Student: Which surface does this small helical binder cover on its target, the ribosomal processing cysteine protease Prp from an unclassified Clostridium?
The target is: MTTVHIGACAVELKGHADAPRNEQDHDLVCAAISALTCTLAEVVRRAYVAGALLCEPQIKISPGNVCICCAPMANESTVLAAFTFFRCGMEILAESYPGHIQIS
The starting binder is: SSSSSSSMLSFAKRFVEALKEYAKKKGLDALELVKLAAALLEGLLEGDKEAVVEAAKEVLEESEDDDDTEEFIERLEEIAEES

In silico complex, binder last:
């Protein structure tokens, strides 16, 4: 079970290590989560390099623990859009795999 | 072009609403949803709405003979133009 907390510019995922089964669905959900989190992190990194963030973002990606947090400038919308797409992806996954992922 | 009141956030919110309706209608499996969500995020790396629409279209071509999919693609293009 992966627990996901999603804000407008912050996400936290925990529980990859708590997945008790090596089912095909578990592997698919883990791959989906990895793809979404890695791409979101890259958007945030590029936004920082481009000067669109107020400070250095927090980006930690490890097995069973993901934290991506940033502080976009007031007129920045691309980073917020990325978090919106990320939330959409997680909501769809949670609906399709309610035993593997839970959004809180 | 039109007044630049559009924002990437407004585009993303409308895009997600359209995607949720399409996903319900089609009953998409997890693999297609993963590909589509990743493609949307990759499109944002290019920094424009057209790149997001094109990335989505590439994934959707796997079911391109479907009237529902064609309608959805047209809706995404409208959202990009309106936003």
């Amino acid at each position: 079970m992966t627990t996901v907390h999603i804000g407008a510019c912050a996400v936290e995922l925990k529980g990859h290590a708590d997945a008790p089964r090596n089912e095909q669905d578990h592997d698919l959900v883990c791959a989906a989560i990895s793809a979404l989190t890695c791409t979101l992190a890259e958007v945030v990194r590029r936004a920082y390099v481009a000067g669109a963030l107020l400070c250095e973002p927090q980006i930690k990606i490890s097995p069973g623990n993901v934290c991506i947090c940033c502080a976009p400038m007031a007129n920045e919308s691309t980073v917020l859009a990325a978090f919106t797409f990320f939330r959409c992806g997680m909501e769809i996954l949670a609906e399709s795999y309610p035993g593997h992922i839970q959004i809180s | 072009s039109s007044s630049s009141s559009s924002s990437m956030l407004s585009f993303a919110k409308r895009f997600v609403e359209a995607l949720k309706e399409y996903a319900k209608k089609k009953g998409l499996d997890a693999l297609e949803l993963v590909k589509l969500a990743a493609a949307l995020l990759e499109g944002l790396l290019e920094g424009d709405k057209e790149a997001v629409v094109e990335a989505a279209k590439e994934v959707l071509e796997e079911s391109e003979d479907d009237d529902d999919t064609e309608e959805f693609i047209e809706r995404l293009e409208e959202i990009a133009e309106e936003s």

Tutor: Its first two helices lie across a largely hydrophobic, helical face, including target L36, T39, A81, F85 and I92. All structures and changes in binding here are predictions, not measurements. Each trial mutates the best binder so far, called the parent.

Student: The first trial combines V16S and V34A. Binder V16 rests on target F85 and C88, and V34 on target A32. What happens?

Tutor: The predicted effect is positive, and this becomes the parent. S16 keeps only C88, A34 keeps A32, and binder K20 gains target I92. Smaller side chains may let the helices settle better, though either mutation could be responsible.

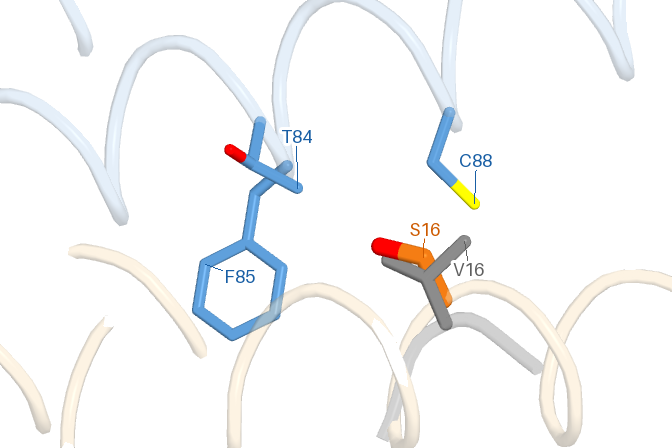
V16S beside target T84, F85 and C88, with the old side chain gray, the new one orange and target residues blue. Only one of the repeated predictions is pictured each time, with dashes for its possible hydrogen bonds; a bond that most other predictions lack is treated as absent in the text.

Student: What about A12H? That first-helix alanine sits against target A81, T84 and F85.

Tutor: It ranks far lower, with no reliable binding arrangement predicted. The space probably suits a methyl group and cannot hold a polar ring.

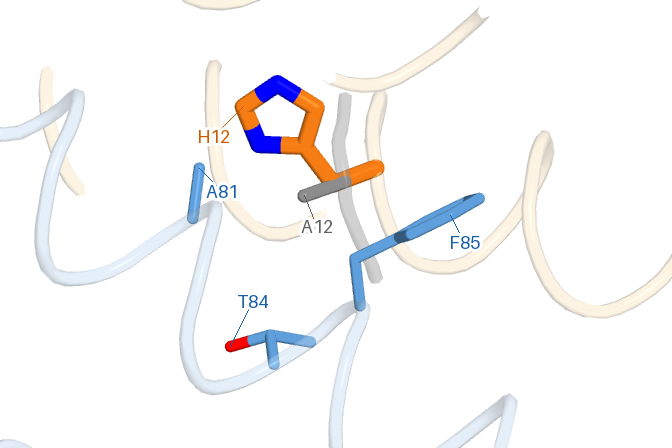
A12H with target A81, T84 and F85.

Student: Next come L9Q, K20R and D29S. L9 touches target L80; K20 lies on target C88 and I92 and forms a salt bridge with E91; D29 grazes target Y97.

Tutor: The rank is essentially unchanged, so the parent stays. Q9 still meets L80, S29 still grazes Y97, and R20 pairs with both target E91 and E95. The extra salt bridge brings no net gain in this combination.

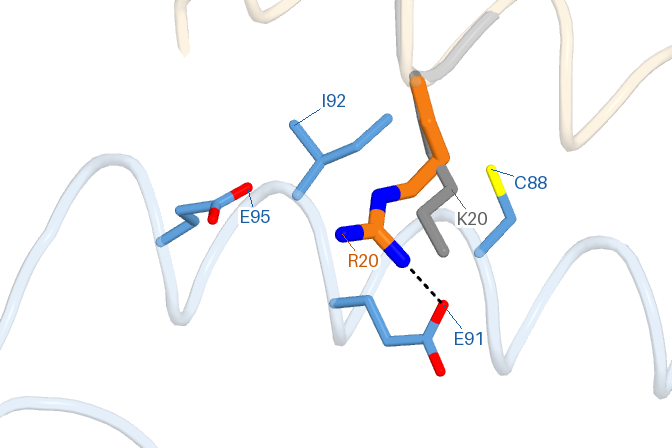
K20R with target C88, E91, I92 and E95.

Student: Suppose A12N, at the alanine facing target A81, T84 and F85, joins A38V, where the alanine brushes target T39?

Tutor: The pair is computed to be strongly unfavorable, and no trustworthy complex emerges. Given the histidine result, I suspect crowding at position 12, but V38 may contribute.

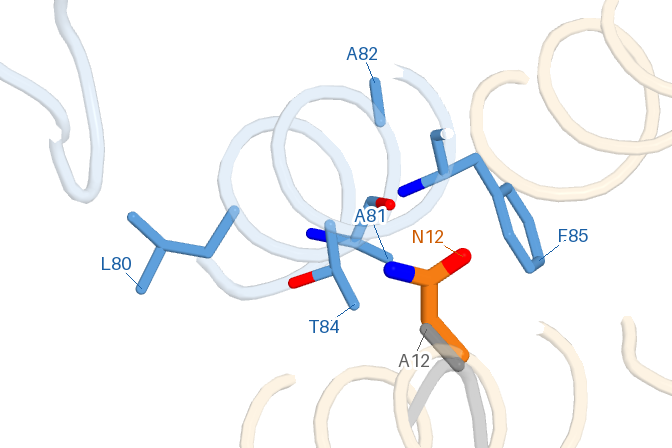
A12N, overlaid on the parent's pose, with target L80, A81, A82, T84 and F85.

Student: And L40Y, at a second-helix leucine that leans on target F85?

Tutor: The predicted effect is neutral. Y40 keeps F85 and hydrogen-bonds to the backbone of target A81, while binder A12 loses F85 and A34 loses target A32. Gains and losses may cancel.

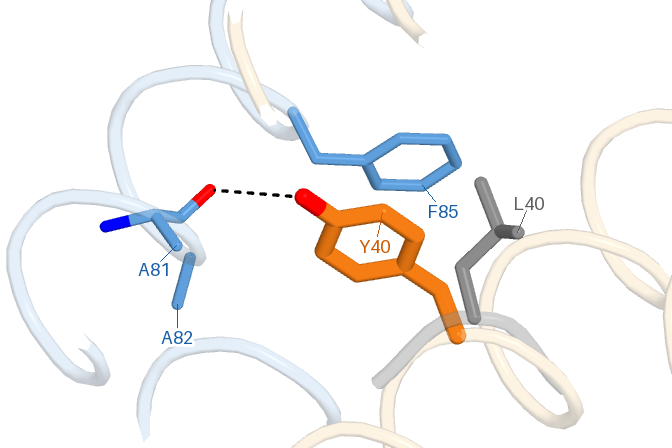
L40Y with target A81, A82 and F85.

Student: Now A12F, F15M and L33V. A12 meets target A81, T84 and F85, F15 also meets F85, and L33 covers target G89, I92 and L93.

Tutor: This ranks much lower. F12 loses T84, M15 hardly reaches F85, and V33 loses G89. Bulk at 12 is again the likely problem, even without polarity, though the mutations are not separated.

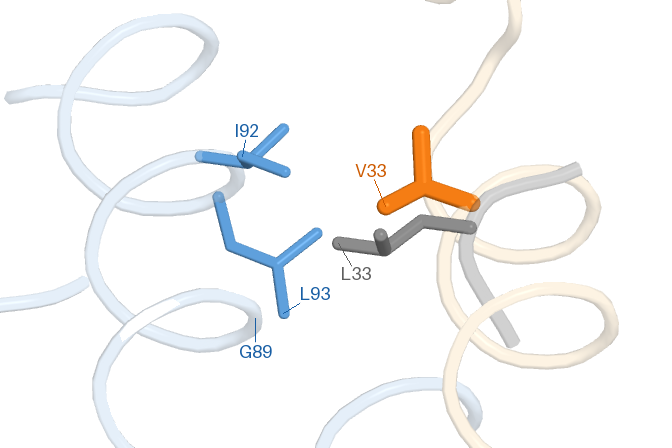
L33V with target G89, I92 and L93.

Student: How do F15L and A38I fare, replacing a ring against target F85 and an alanine just brushing target T39?

Tutor: They rank about level with the parent. L15 retains F85, and I38 reaches target A35 and T39. Apparently position 15 need not be aromatic, and 38 has some room.

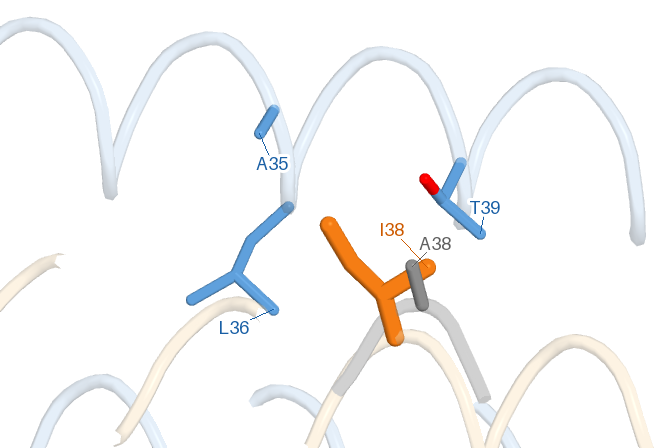
A38I with target A35, L36 and T39.

Student: Take M8Q, K13R and L19I in the first helix. M8 contacts target S77, K13 grazes T84, and L19 lies on C88 and I92.

Tutor: The predicted effect is strongly negative, leaving the binder's placement uncertain. Glutamine adds polarity, and isoleucine branches near the backbone, which may spoil the fit at 19. Neither can be singled out.

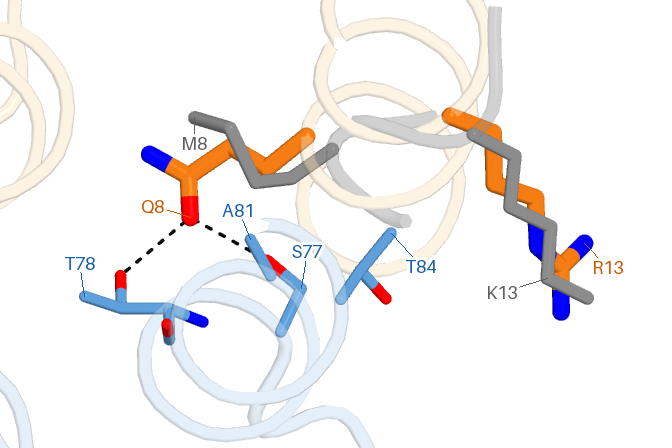
M8Q and K13R with target S77, T78, A81 and T84.

Student: What does L45R do? The leucine rests against target V43 and R46.

Tutor: It is computed to be unfavorable. R45 loses V43 and brings its positive charge close to target R46, so repulsion and lost hydrophobic packing probably both count.

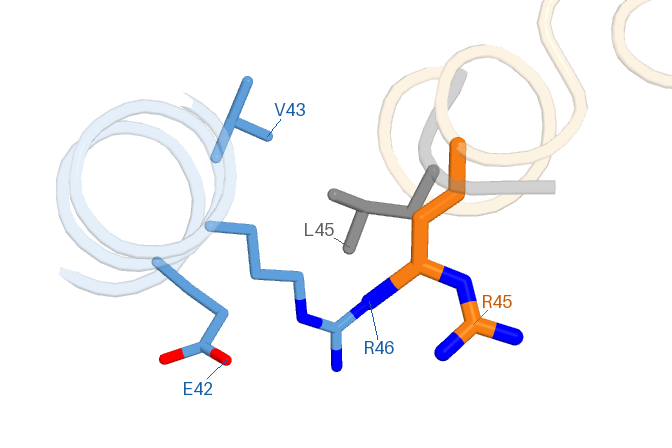
L45R with target E42, V43 and R46.

Student: Then there are L28N and L40V. Binder L28, in a loop, skims target S96, while binder L40 contacts target F85.

Tutor: Together they rank far lower. N28 hydrogen-bonds to S96 and V40 still touches F85, so the contacts leave the drop largely unexplained. Valine's weaker preference for helices is one possibility.

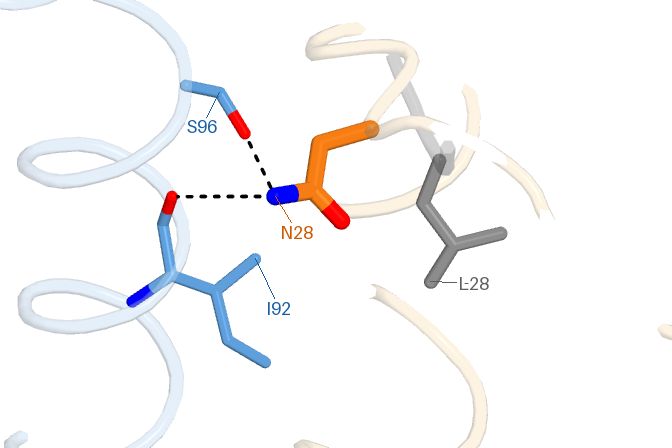
L28N with target I92 and S96.

Student: Consider A12M, K24G and A30G. A12 faces target A81, T84 and F85, and K24 grazes target E95. A30 touches target L28 and Y97, with a backbone hydrogen bond to the latter.

Tutor: The predicted effect is negative and large. The binder shifts: M12 loses T84, G24 has no stable contact, and G30 retains only the hydrogen bond. Methionine may crowd position 12, while the glycines could loosen their helices.

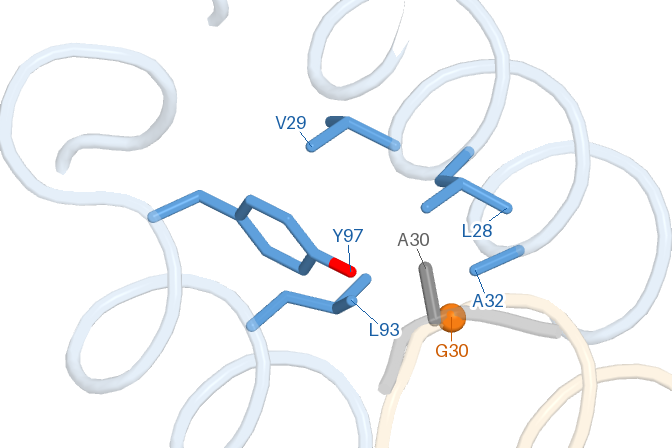
A30G with target L28, V29, A32, L93 and Y97.

Student: What if S16V restores the valine? The serine touches only target C88.

Tutor: It ranks lower. V16 reaches target T84, F85 and C88, but binder K20 loses target I92 and binder L41 loses target A82. Valine may prop the helices away from the surface. This isolates serine as the better of the two, despite its sparser contacts.

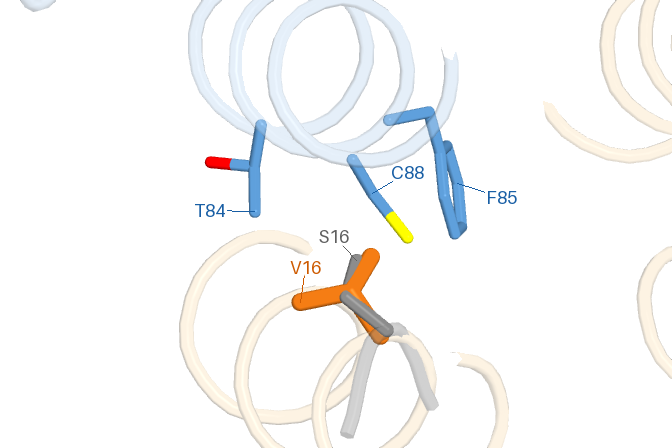
S16V with target T84, F85 and C88.

Student: How about A12K, K20Q and V52N? A12 sits on target A81, T84 and F85, K20 pairs with target E91 beside C88 and I92, and third-helix V52 touches F85.

Tutor: That set is computed to be highly unfavorable, with no dependable pose. Lysine brings length and charge to a tight spot, glutamine cannot form the salt bridge, and asparagine puts polarity by F85. Any of these could matter.

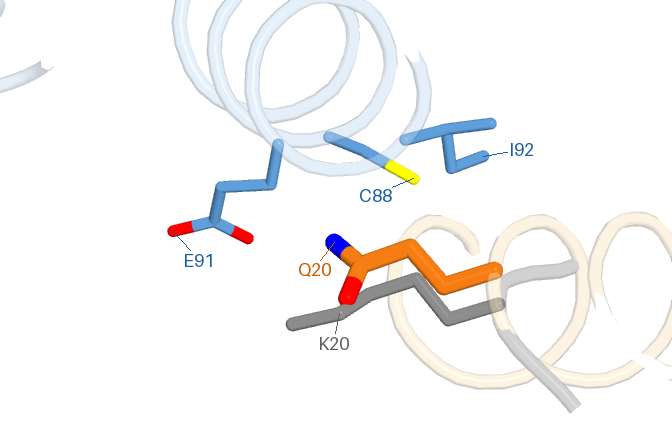
K20Q, overlaid on the parent's pose, with target C88, E91 and I92.

Student: And L33E alone, at the leucine covering target G89, I92 and L93?

Tutor: The predicted effect is negative. E33 keeps I92 and hydrogen-bonds to target S96, but gives up G89 and L93. That bond probably cannot repay placing a charge on a hydrophobic patch.

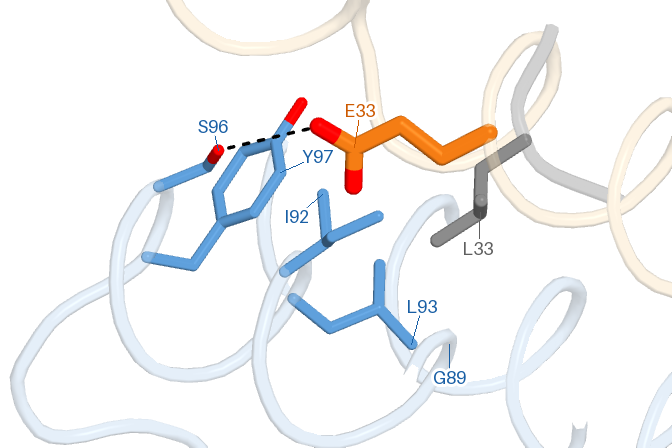
L33E with target G89, I92, L93, S96 and Y97.

Student: What follows from F15A, where the phenylalanine lies against target F85?

Tutor: It ranks higher and becomes the parent. A15 still touches F85, and a few contacts elsewhere disappear, so the contacts do not explain the gain. Alanine may ease crowding or favor the helix.

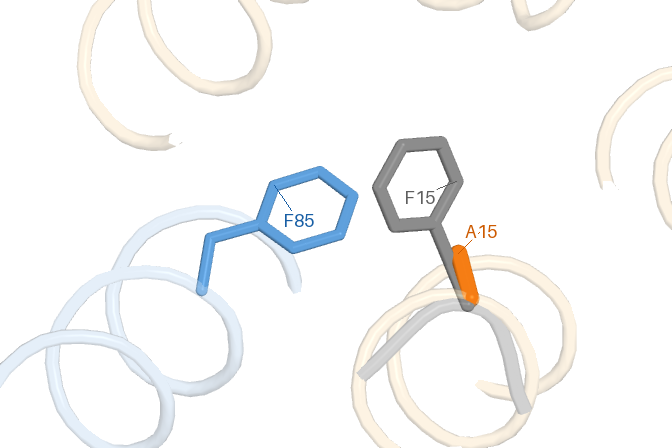
F15A with target F85.

Student: Next are L9M, L33V and L41M. L9 touches target L80, L33 now touches target I92 and L93, and L41 lies on target T39, A82 and F85.

Tutor: The combination is computed to be favorable and is carried forward. M9 adds target A81, V33 regains G89, and M41 extends to target L36, L40 and F86. Flexible methionine plausibly fills that hydrophobic hollow better, though the credit belongs to the set. It also suggests that L33V was not the main trouble when it accompanied A12F.

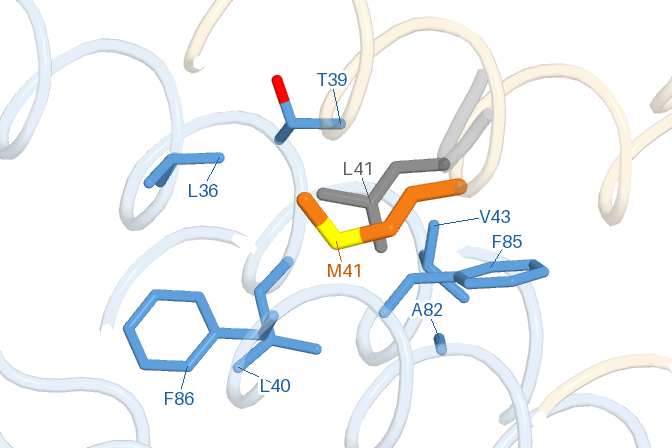
L41M with target L36, T39, L40, V43, A82, F85 and F86.

Student: What about L31M, L40M and F72L? Binder L31 meets target L28 and A31, binder L40 meets target F85, and F72 has no lasting target contact.

Tutor: The rank hardly moves, so the parent stays. M31 adds target A32, M40 keeps F85, and L72 remains off the interface, while binder L19 loses target I92. These hydrophobic swaps seem merely tolerated.

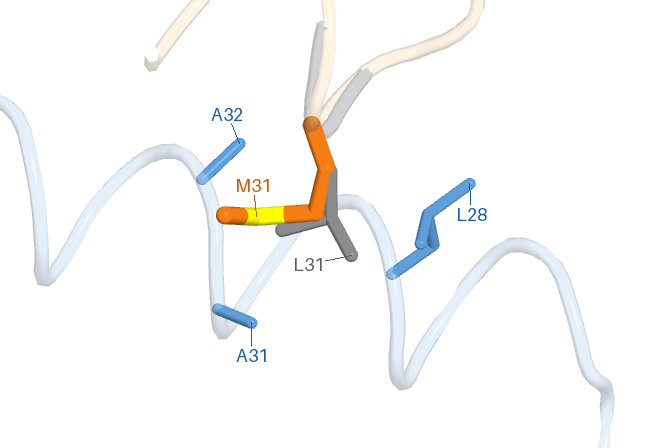
L31M with target L28, A31 and A32.

Student: And E42D, shortening a binder glutamate that rests on target T39?

Tutor: The predicted effect is neutral, and it is not kept. D42 only grazes T39, suggesting that this contact contributes little.

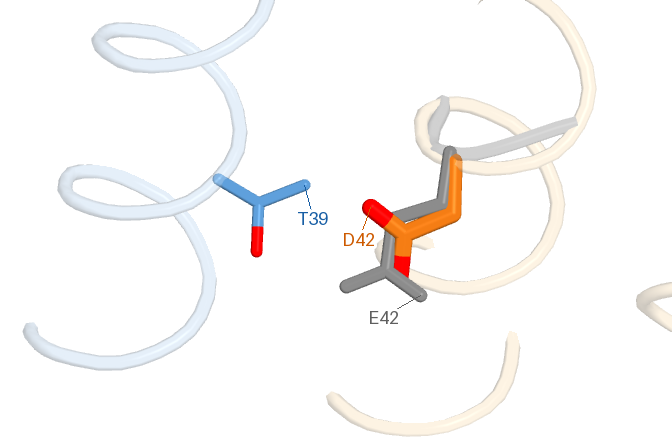
E42D with target T39.

Student: Which design comes out best overall?

Tutor: The one carrying L9M, F15A, V16S, L33V, V34A and L41M. It ranks far higher than the start, and its interface is confidently predicted.
Its sequence is: SSSSSSSMMSFAKRASEALKEYAKKKGLDALEVAKLAAALMEGLLEGDKEAVVEAAKEVLEESEDDDDTEEFIERLEEIAEES

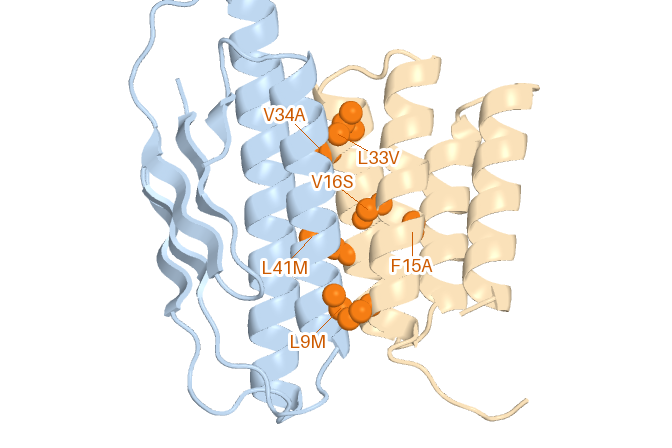
The whole final complex, with the target pale blue, the binder pale orange and side chains that differ from the start as orange spheres.

Student: So what does this target want from a binder?

Tutor: The predictions favor close hydrophobic packing around target F85, with small side chains on the facing first helix: alanine at binder positions 12 and 15, and serine at 16. Every variant with a larger residue at 12 ranks far lower, although only histidine is tested alone.

On the second helix, they favor nonpolar residues: methionine at 41 reaching between target L36 and F86, leucine at 44 over A81, A82 and F85, valine or leucine at 33 against I92 and L93, and leucine at 45 by V43. The best design also keeps binder M8, M9 and L19 against the target, and K20 paired with target E91.

They argue against bulk at 12, a negative charge at 33 and a positive charge beside target R46. Extra hydrogen bonds or salt bridges bring no net predicted gain in these trials, so fit appears to matter more than added contacts.